# Reviewing nanobody mutations against CutA

The target was CutA, the divalent-cation tolerance protein of Alcaligenes endophyticus. Its site posed a mixed chemical problem: helices, loops and a strand set acidic and basic side chains among nonpolar ones, all of which a nanobody had to accommodate. Every structure and binding effect here was computed rather than measured, and may be mistaken.

Target sequence: MADNEQKNSTYDFSLTINELDSNAVLLVMTTVPDMMLAKRIAHYIVEEGLAACANLGQVGLSMYMWQGELQGSEEVSLTFKTTVARVPELAERLRSLHPYELPELLCVPVLGGYASYIDWVRTSTAAS

Starting nanobody: EVQLVESGGGLVQAGGSLRLSCVASGISVSRPGLAWYRQPPGNERDWVATIGYKEILYADSVKGRFTVSRDNAKNTLYLQMNSLEPEDTATYYCWDVQTDIWGQGTLVTVSS

Co-folded model of the target and the binder:
């Protein structure tokens, strides 16, 4: 990890999305350091139609190696249900609100589900 | 190595203004991840504001009255507090979420 703020753009924020139909439903996952922040981010994303809903987890512990040491941080999991077509806008909105220099943003394709639920996600996130 | 030092607290009358400073060392205030929290006497710490990559998020209770700004040359984060109310009385802390380092805090007392 380059700790040398050599450049504000040392991270590559380009999205890599596996080839899926634009209507395919995805789970978009991130973590944030605080429940109130999580609620505020979820509010904006859902209100703006970028996701049909957001699921907020309880505060948990994330563990990872950093500079040779095992670290732990309390975080809140956020999972959005949305479509491929909205992911670029969702990702940019999330990046703009997120306090981490390199926030988690992982997309998990939904293999299937109840037809009415899948349709609800699609209609709730349809571009206008 | 990372240090955050708050200052600017004091006694102010309701309706007044105060500007808090958080001087950082070991990290840059120009990156996202700094936050303001406050702890009212006898209560838990409450979230005040968090600096995201492009936007600063505020708690509803302070939105419109408090403003966060930065001075990159002084490596300092500011909290401008206007229209202060007695409920704003608290010890104010800055926090770097990425390193999990807190400052020691600065006390703000708002008298009615």
């Amino acid at each position: 990890m380059a700790d040398n703020e050599q450049k504000n753009s040392t991270y590559d924020f380009s999205l890599t999305i596996n080839e899926l139909d634009s209507n395919a439903v995805l789970l978009v996952m991130t973590t944030v350091p605080d429940m109130m922040l999580a609620k505020r981010i979820a509010h904006y994303i859902v209100e703006e139609g970028l996701a049909a809903c957001a699921n907020l987890g309880q505060v948990g512990l994330s563990m990872y190696m950093w500079q040779g040491e095992l670290q732990g941080s309390e975080e809140v999991s956020l999972t959005f249900k949305t479509t491929v077509a909205r992911v670029p806008e969702l990702a940019e909105r999330l990046r703009s609100l997120h306090p981490y220099e390199l926030p988690e943003l992982l997309c998990v394709p939904v293999l299937g589900g109840y037809a009415s639920y899948i349709d609800w996600v699609r209609t709730s996130t349809a571009a206008s | 190595e990372v240090q955050l030092v708050e200052s600017g607290g004091g006694l102010v009358q309701a309706g007044g203004s105060l500007r808090l400073s958080c001087v950082a060392s070991g990290i840059s205030v120009s990156r996202p991840g700094l936050a303001w929290y406050r702890q009212p006497p006898g209560n838990e710490r409450d979230w005040v504001a968090t600096i995201g990559y492009k936007e600063i998020l505020y708690a509803d209770s302070v939105k419109g009255r408090f403003t966060v700004s930065r001075d990159n040359a002084k490596n300092t984060l500011y909290l401008q507090m206007n229209s202060l109310e007695p409920e704003d009385t608290a010890t104010y802390y800055c926090w770097d979420v990425q390193t999990d380092i807190w400052g020691q805090g600065t006390l703000v007392t708002v008298s009615s």

Numbering is sequential along each chain, not by an antibody scheme. All mutations were in the nanobody, and target residues are marked as such. Each variant was built on and compared with the template, the best design up to then.

## Arg53, Asp54 and Ile57

The first variant altered CDR2, with arginine in place of Tyr53, aspartate in place of Lys54 and isoleucine in place of Leu57. The starting design had no reliable pose to supply earlier contacts. The variant's predicted affinity increased, and it became the template.

Arg53 formed a salt bridge with target Glu92, and the backbones of Arg53 and Asp54 hydrogen-bonded to target Ser96. Ile57 lay against target Leu37, Arg40, Tyr44 and Leu97. Polar anchoring beside nonpolar packing probably settled the loop, though no mutation could be credited alone.

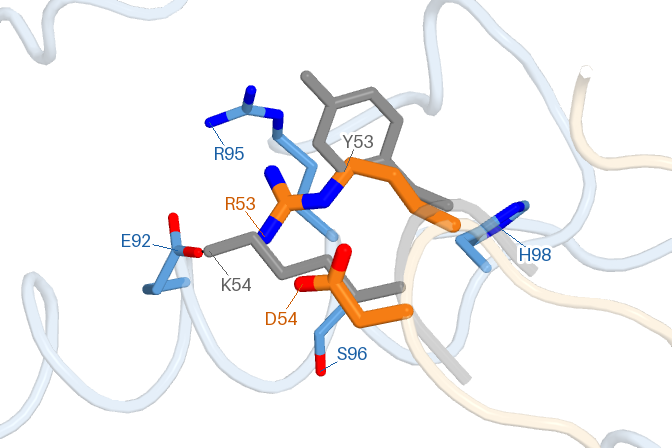
Arg53 and Asp54 near target Glu92, Arg95 and Ser96, with old side chains gray, new ones orange and target residues blue. In every panel, a dashed line is a polar contact in that particular model; only those that persist from model to model count as bonds in the text.

## Lys52

Lysine went in place of Gly52, a CDR2 residue that grazed target Ser96, Leu97, His98 and Pro99. The prediction was sharply reduced binding. No credible pose remained, suggesting too little room for a long side chain.

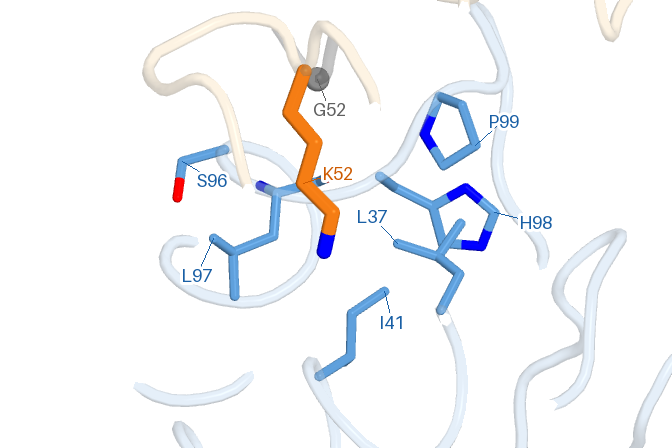
Lys52 overlaid on the template's pose, near target Leu97 and His98.

## Arg52, His53 and Glu54

This variant had arginine in place of Gly52, histidine in place of Arg53 and glutamate in place of Asp54, all facing the target around Ser96. Modelled binding went far down, with no dependable pose. Crowding at 52 may have sufficed, but was not isolated.

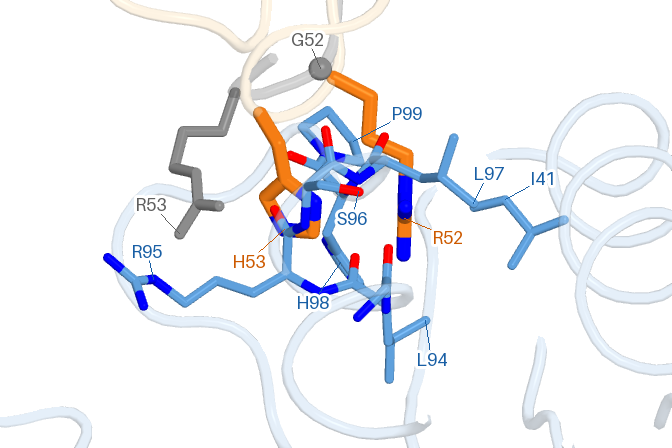
Arg52 and His53 overlaid on the template's pose, near target Arg95 to Pro99.

## Arg100

In CDR3, arginine went in place of Asp100, which had no lasting target contact. Relative to the template, this greatly strengthened the predicted association, and it was carried forward.

Arg100 only brushed target Ser73, too little to explain the gain. Elsewhere, Arg53 traded its salt bridge for hydrogen bonds to the backbone of target Tyr100 and Glu101, while Asp54 paired with target Arg95. Removing negative charge near target Glu74 and Glu75 may have helped the nanobody seat.

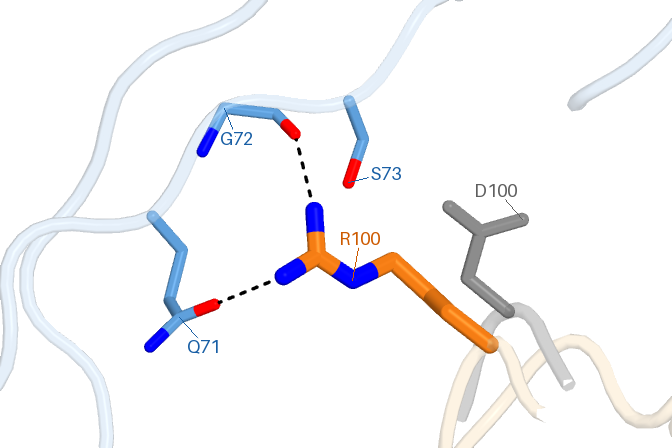
Arg100 beside target Gln71, Gly72 and Ser73.

## Tyr31, Leu57 and Ile98

Tyrosine went in place of Arg31 in CDR1, leucine in place of Ile57 and isoleucine in place of Gln98 in CDR3. Arg31 had formed a salt bridge with target Glu101, Ile57 had packed against the target's Leu37, Arg40 and Leu97, and Gln98 had hydrogen-bonded to target Pro99's backbone.

The variant's computed affinity decreased steeply, and its pose became uncertain. Losing polar partners for the target loop was one plausible cause.

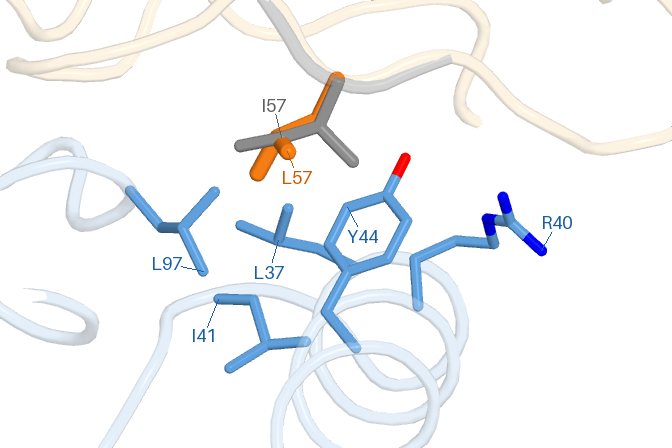
Leu57 overlaid on the template's pose, near target Leu37, Arg40 and Leu97.

## Tyr53, Ile97 and Tyr98

Next came tyrosine in place of Arg53, isoleucine in place of Val97 and tyrosine in place of Gln98. Arg53 and Gln98 had bonded to the target loop's backbone, and Val97 in CDR3 had rested on target Pro33, Pro99 and Tyr100. The model called for much weaker binding and found no convincing pose. The bulkier shapes may have fitted this loop poorly.

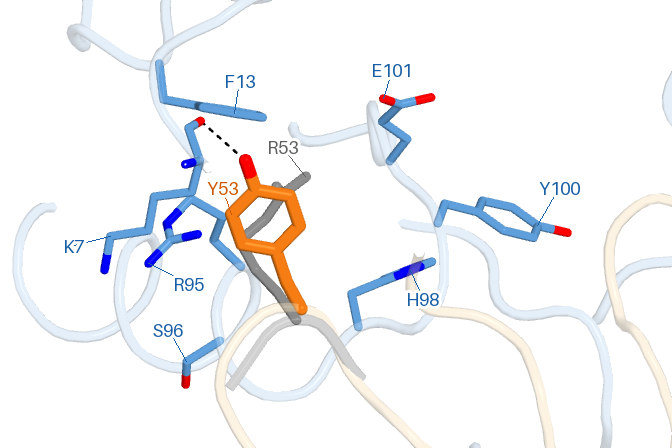
Tyr53 near target Phe13, Arg95 and Tyr100.

## Ala53, Gly54 and Phe58

Alanine went in place of Arg53, glycine in place of Asp54 and phenylalanine in place of Tyr58. The first two had bonded to the target loop and target Arg95 respectively, while Tyr58 in CDR2 skimmed target Arg40. Predicted binding went down.

Phe58 still skimmed that arginine and the backbone-to-backbone bonds survived. The side-chain contacts at 53 and 54 vanished, which likely explained the decline.

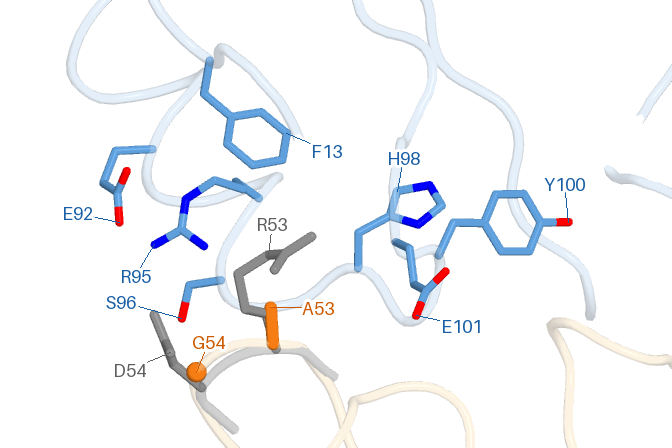
Ala53 and Gly54 near target Arg95, Ser96 and His98.

## Ile50, Ser53 and Arg58

This variant carried isoleucine in place of Thr50, serine in place of Arg53 and arginine in place of Tyr58. Thr50 in CDR2 had touched target Leu37 and Pro99, Arg53 the target loop, and Tyr58, lightly, target Arg40. Together the mutations greatly weakened the modelled association, leaving no trustworthy pose. Crowding at 50, lost bonds at 53 or repulsion at 58 could each have contributed.

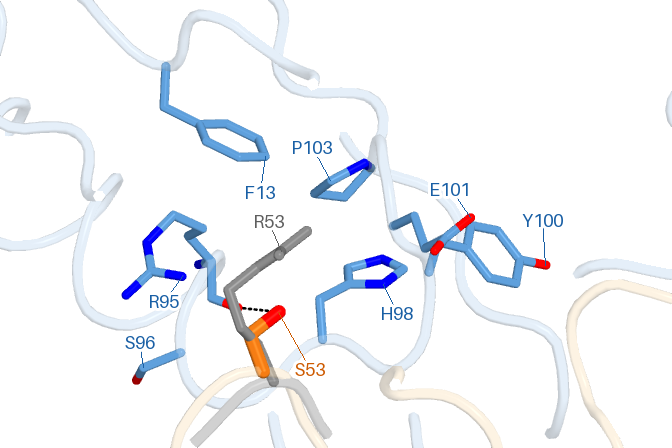
Ser53 near target Arg95, Ser96 and His98.

## Met55

Methionine went in place of Glu55, a CDR2 residue with a salt bridge to target Arg93 and a backbone bond to target Ser96. The variant's expected affinity decreased.

Met55 packed against target Tyr44 and Leu97, but both interactions were gone, as was Asp54's pairing with target Arg95. Nonpolar contact apparently could not replace charge pairing on this helix.

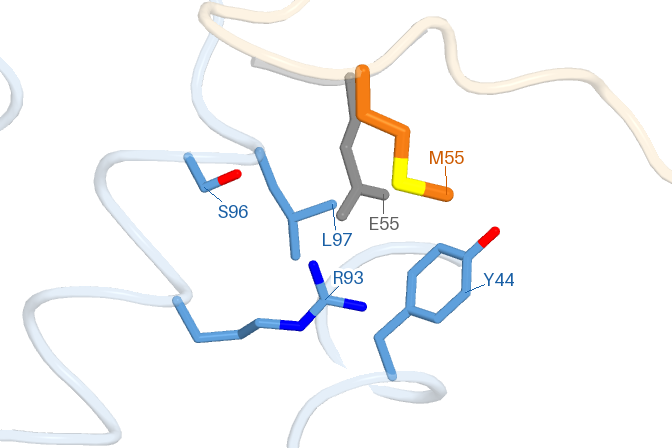
Met55 among target Tyr44, Arg93 and Leu97.

## Asn52, Gln55 and Pro57

Asparagine went in place of Gly52, glutamine in place of Glu55 and proline in place of Ile57. All three had touched target Leu97, and Glu55 had paired with target Arg93. The forecast was much poorer binding, without a reliable pose. Added bulk, lost charge and proline's backbone constraint were all possible causes.

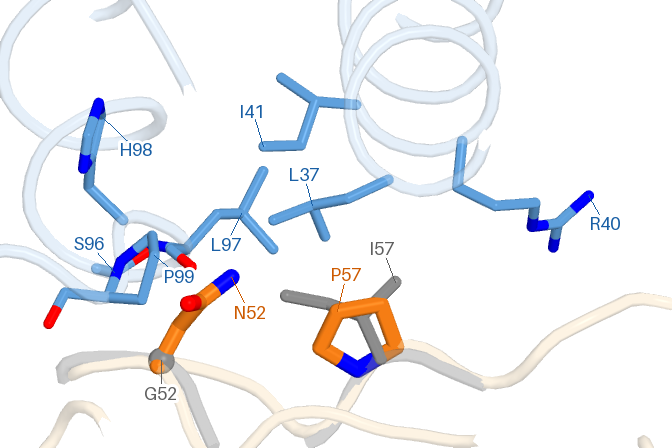
Asn52 and Pro57 overlaid on the template's pose, near target Leu37 and Leu97.

## Asn53, Ala97 and Lys98

This variant had asparagine in place of Arg53, alanine in place of Val97 and lysine in place of Gln98. All had contacted the target's His98 to Glu101 loop, with Arg53 also close to the like charge of target Arg95. Predicted binding went up, making this the template.

Asn53 hydrogen-bonded to the backbone of target Arg95, His98 and Tyr100. Ala97 still touched target Pro33 and Tyr100, Lys98 made no persistent contact, and the nanobody's Pro32 gained packing on target Glu101. A neutral amide may have satisfied the backbone without repulsion, though its share was not isolated.

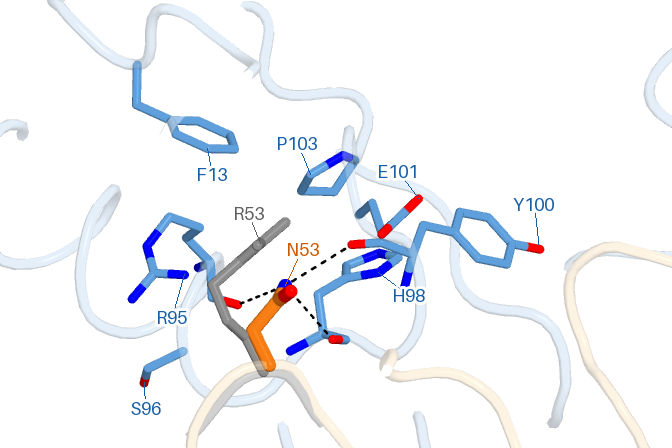
Asn53 near target Arg95, His98 and Tyr100.

## Met34, Arg53 and Lys100

Methionine went in place of Leu34, arginine in place of Asn53 and lysine in place of Arg100. Leu34 in CDR1 had no steady contact, and Asn53 bonded to the target backbone. Arg100 by now packed on target Ser73 and hydrogen-bonded to target Tyr100 and the backbone of target Glu74.

The computed association was greatly weakened. Met34 stayed uninvolved. Arg53 paired with target Glu92 but lacked asparagine's backbone bonds, Lys100 missed target Glu74, and Asp54 lost its salt bridge. Those losses probably outweighed the new pair.

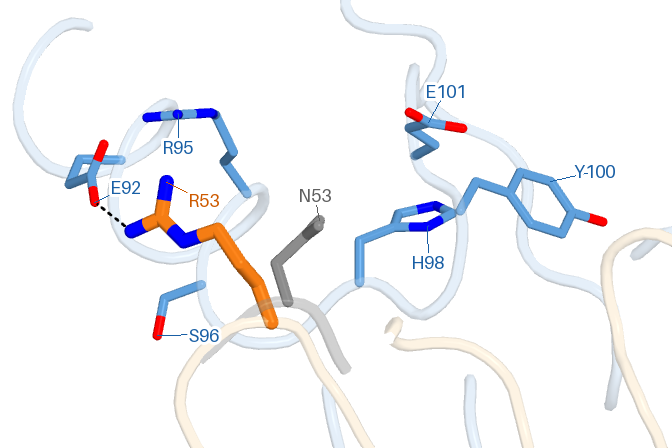
Arg53 near target Glu92, Arg95 and Ser96.

## Thr53, Arg58 and Glu100

Threonine went in place of Asn53, arginine in place of Tyr58 and glutamate in place of Arg100. Asn53 and Arg100 had bonded to the target backbone, while Tyr58 grazed target Arg40. The variant's predicted affinity decreased sharply.

Thr53 lost the bonds to target Arg95 and Tyr100, and Arg58 made only glancing contact. Glu100 merely brushed target Gly72 to Glu74, where an acid was probably unwelcome.

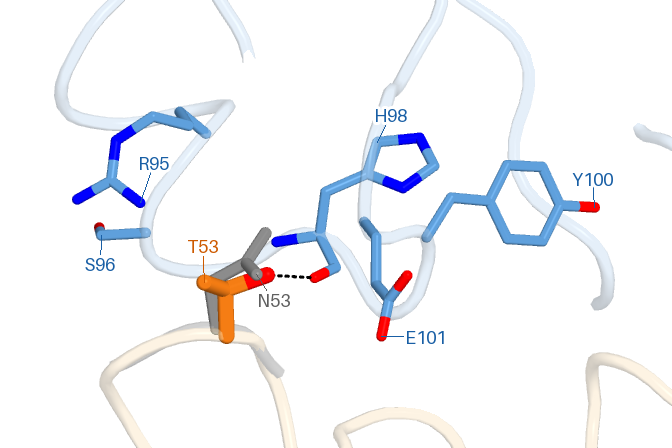
Thr53 near target Arg95, His98 and Tyr100.

## Ser33, Ile50 and Pro52

Serine went in place of Gly33, isoleucine in place of Thr50 and proline in place of Gly52. All had met target Pro99, with Gly33 in CDR1 making a backbone hydrogen bond. The prediction was a severe loss of binding, with no settled pose. Larger residues may have blocked this close approach.

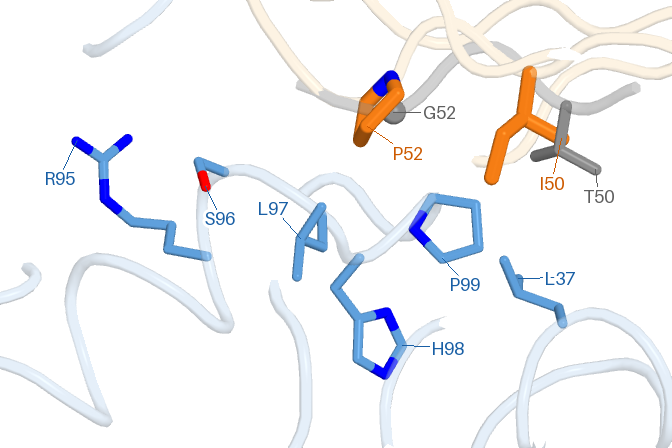
Pro52 and Ile50 near target Leu37, Leu97 and Pro99.

## Ser52

Serine alone went in place of Gly52, which lightly touched target Ser96 to Pro99. Modelled binding stayed about level, and the template was retained.

Ser52 hydrogen-bonded to target Leu97's backbone, but Thr50 lost its packing on target Pro99, and Glu55 on target Leu97. A small side chain seemingly fitted, with gains and losses cancelling.

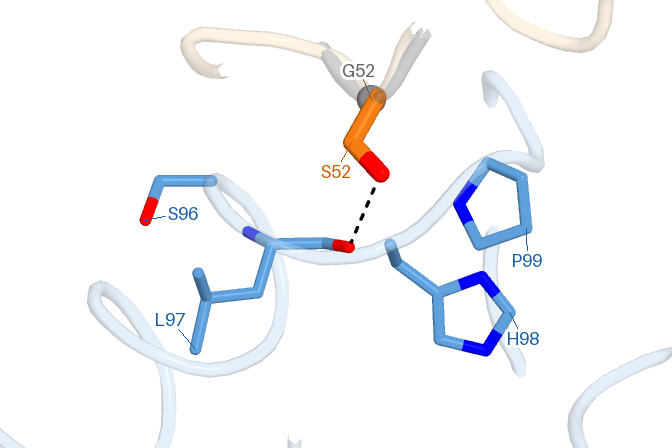
Ser52 beside target Leu97 and His98.

## Thr53

Threonine alone went in place of Asn53, which bonded to the backbone of target Arg95, His98 and Tyr100. This weakened the predicted association. Thr53 kept the bonds to target Arg95 and His98 but not Tyr100, suggesting that a hydroxyl could not span what the amide had.

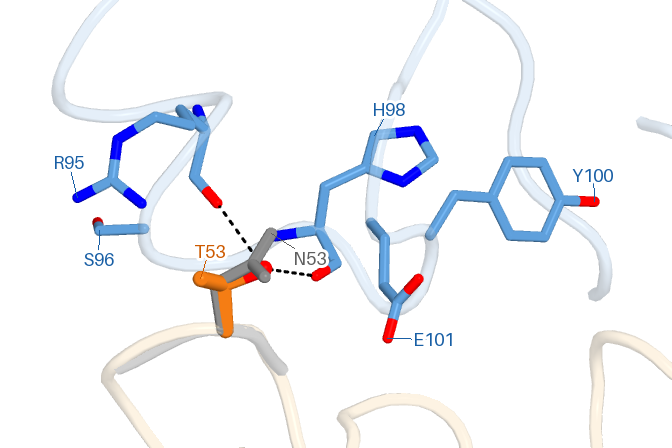
Thr53 beside target Arg95, Ser96 and Tyr100.

## Ser53

Serine went in place of Asn53, at the same cluster of target backbone groups. The variant's computed affinity decreased. Ser53 also missed target Tyr100 and no longer packed on target Arg95, again pointing to insufficient reach.

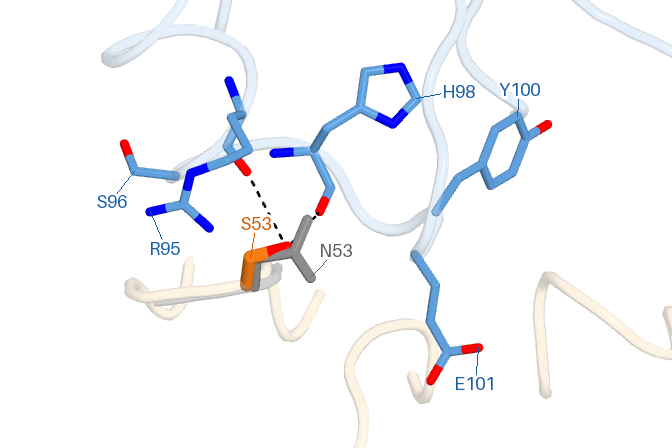
Ser53 beside target Arg95, His98 and Tyr100.

## Trp52

Tryptophan went in place of Gly52, next to target Ser96 to Pro99. The call was far weaker predicted binding, with no credible pose. The indole ring presumably exceeded the space that had admitted serine.

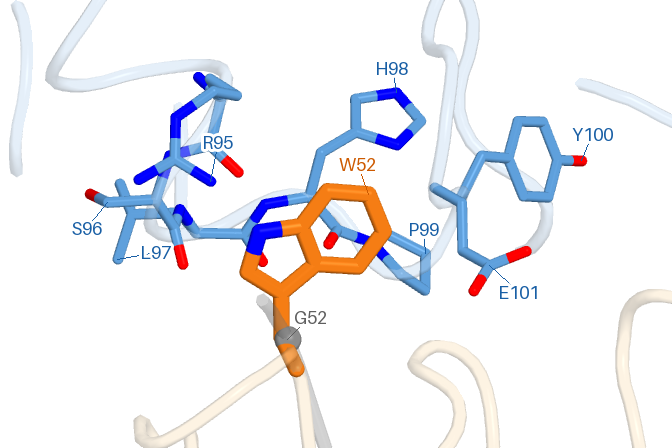
Trp52 overlaid on the template's pose, near target Ser96 to Pro99.

## Phe32, Ile97 and Asn100

Phenylalanine went in place of Pro32, isoleucine in place of Ala97 and asparagine in place of Arg100. Pro32 in CDR1 had rested on target Pro99 and Glu101, Ala97 on target Pro33 and Tyr100, and Arg100 on target Ser73. Expected binding went far down.

Phe32 and Ile97 still packed against the target loop, but Asn100 had no stable contact. Losing arginine's hydrogen bonds was a likely contributor, though added bulk may also have mattered.

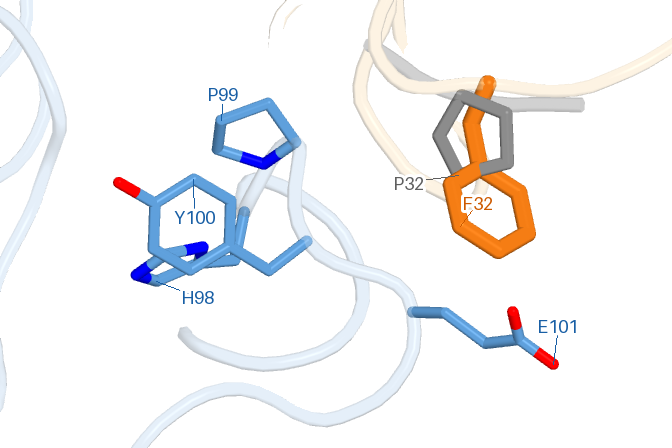
Phe32 near target Pro99, Tyr100 and Glu101.

## What the predictions favor on CutA

The best design carried Asn53, Asp54, Ile57, Ala97, Lys98 and Arg100. It had a confidently modelled interface and was predicted to bind far better than the start.

Final nanobody: EVQLVESGGGLVQAGGSLRLSCVASGISVSRPGLAWYRQPPGNERDWVATIGNDEIIYADSVKGRFTVSRDNAKNTLYLQMNSLEPEDTATYYCWDAKTRIWGQGTLVTVSS

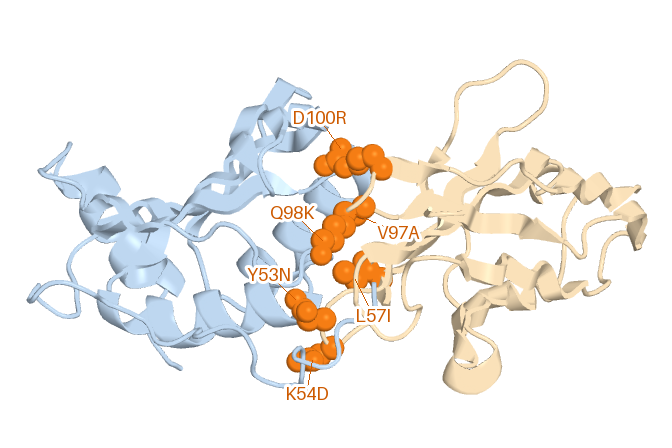
The final complex, with the target pale blue, the nanobody pale orange and side chains that differ from the start as orange spheres.

The predictions favored a close fit to the target's backbone from Arg95 to Tyr100. On the nanobody, that meant glycine or serine at 52 and asparagine at 53, whose amide outperformed either small hydroxyl. Gly33 added a backbone bond to target Pro99.

Charges did best beside suitable partners: Asp54 with target Arg95, Glu55 with target Arg93, and a long, hydrogen-bonding arginine at 100 near target Glu74. Ile57, Thr50 and framework Trp47 covered the patch around target Leu37, while Trp95 and Ala97 met target Pro33. Framework Tyr37 and Asp60 engaged target Asp34 and Arg40 respectively, although the framework was never varied.

The predictions argued against large residues at 52, short side chains at 53, a nonpolar residue at 55 and an acid at 100. Extra bulk at 32, 33, 50 and 97 also looked unfavorable, but was tested only alongside other mutations.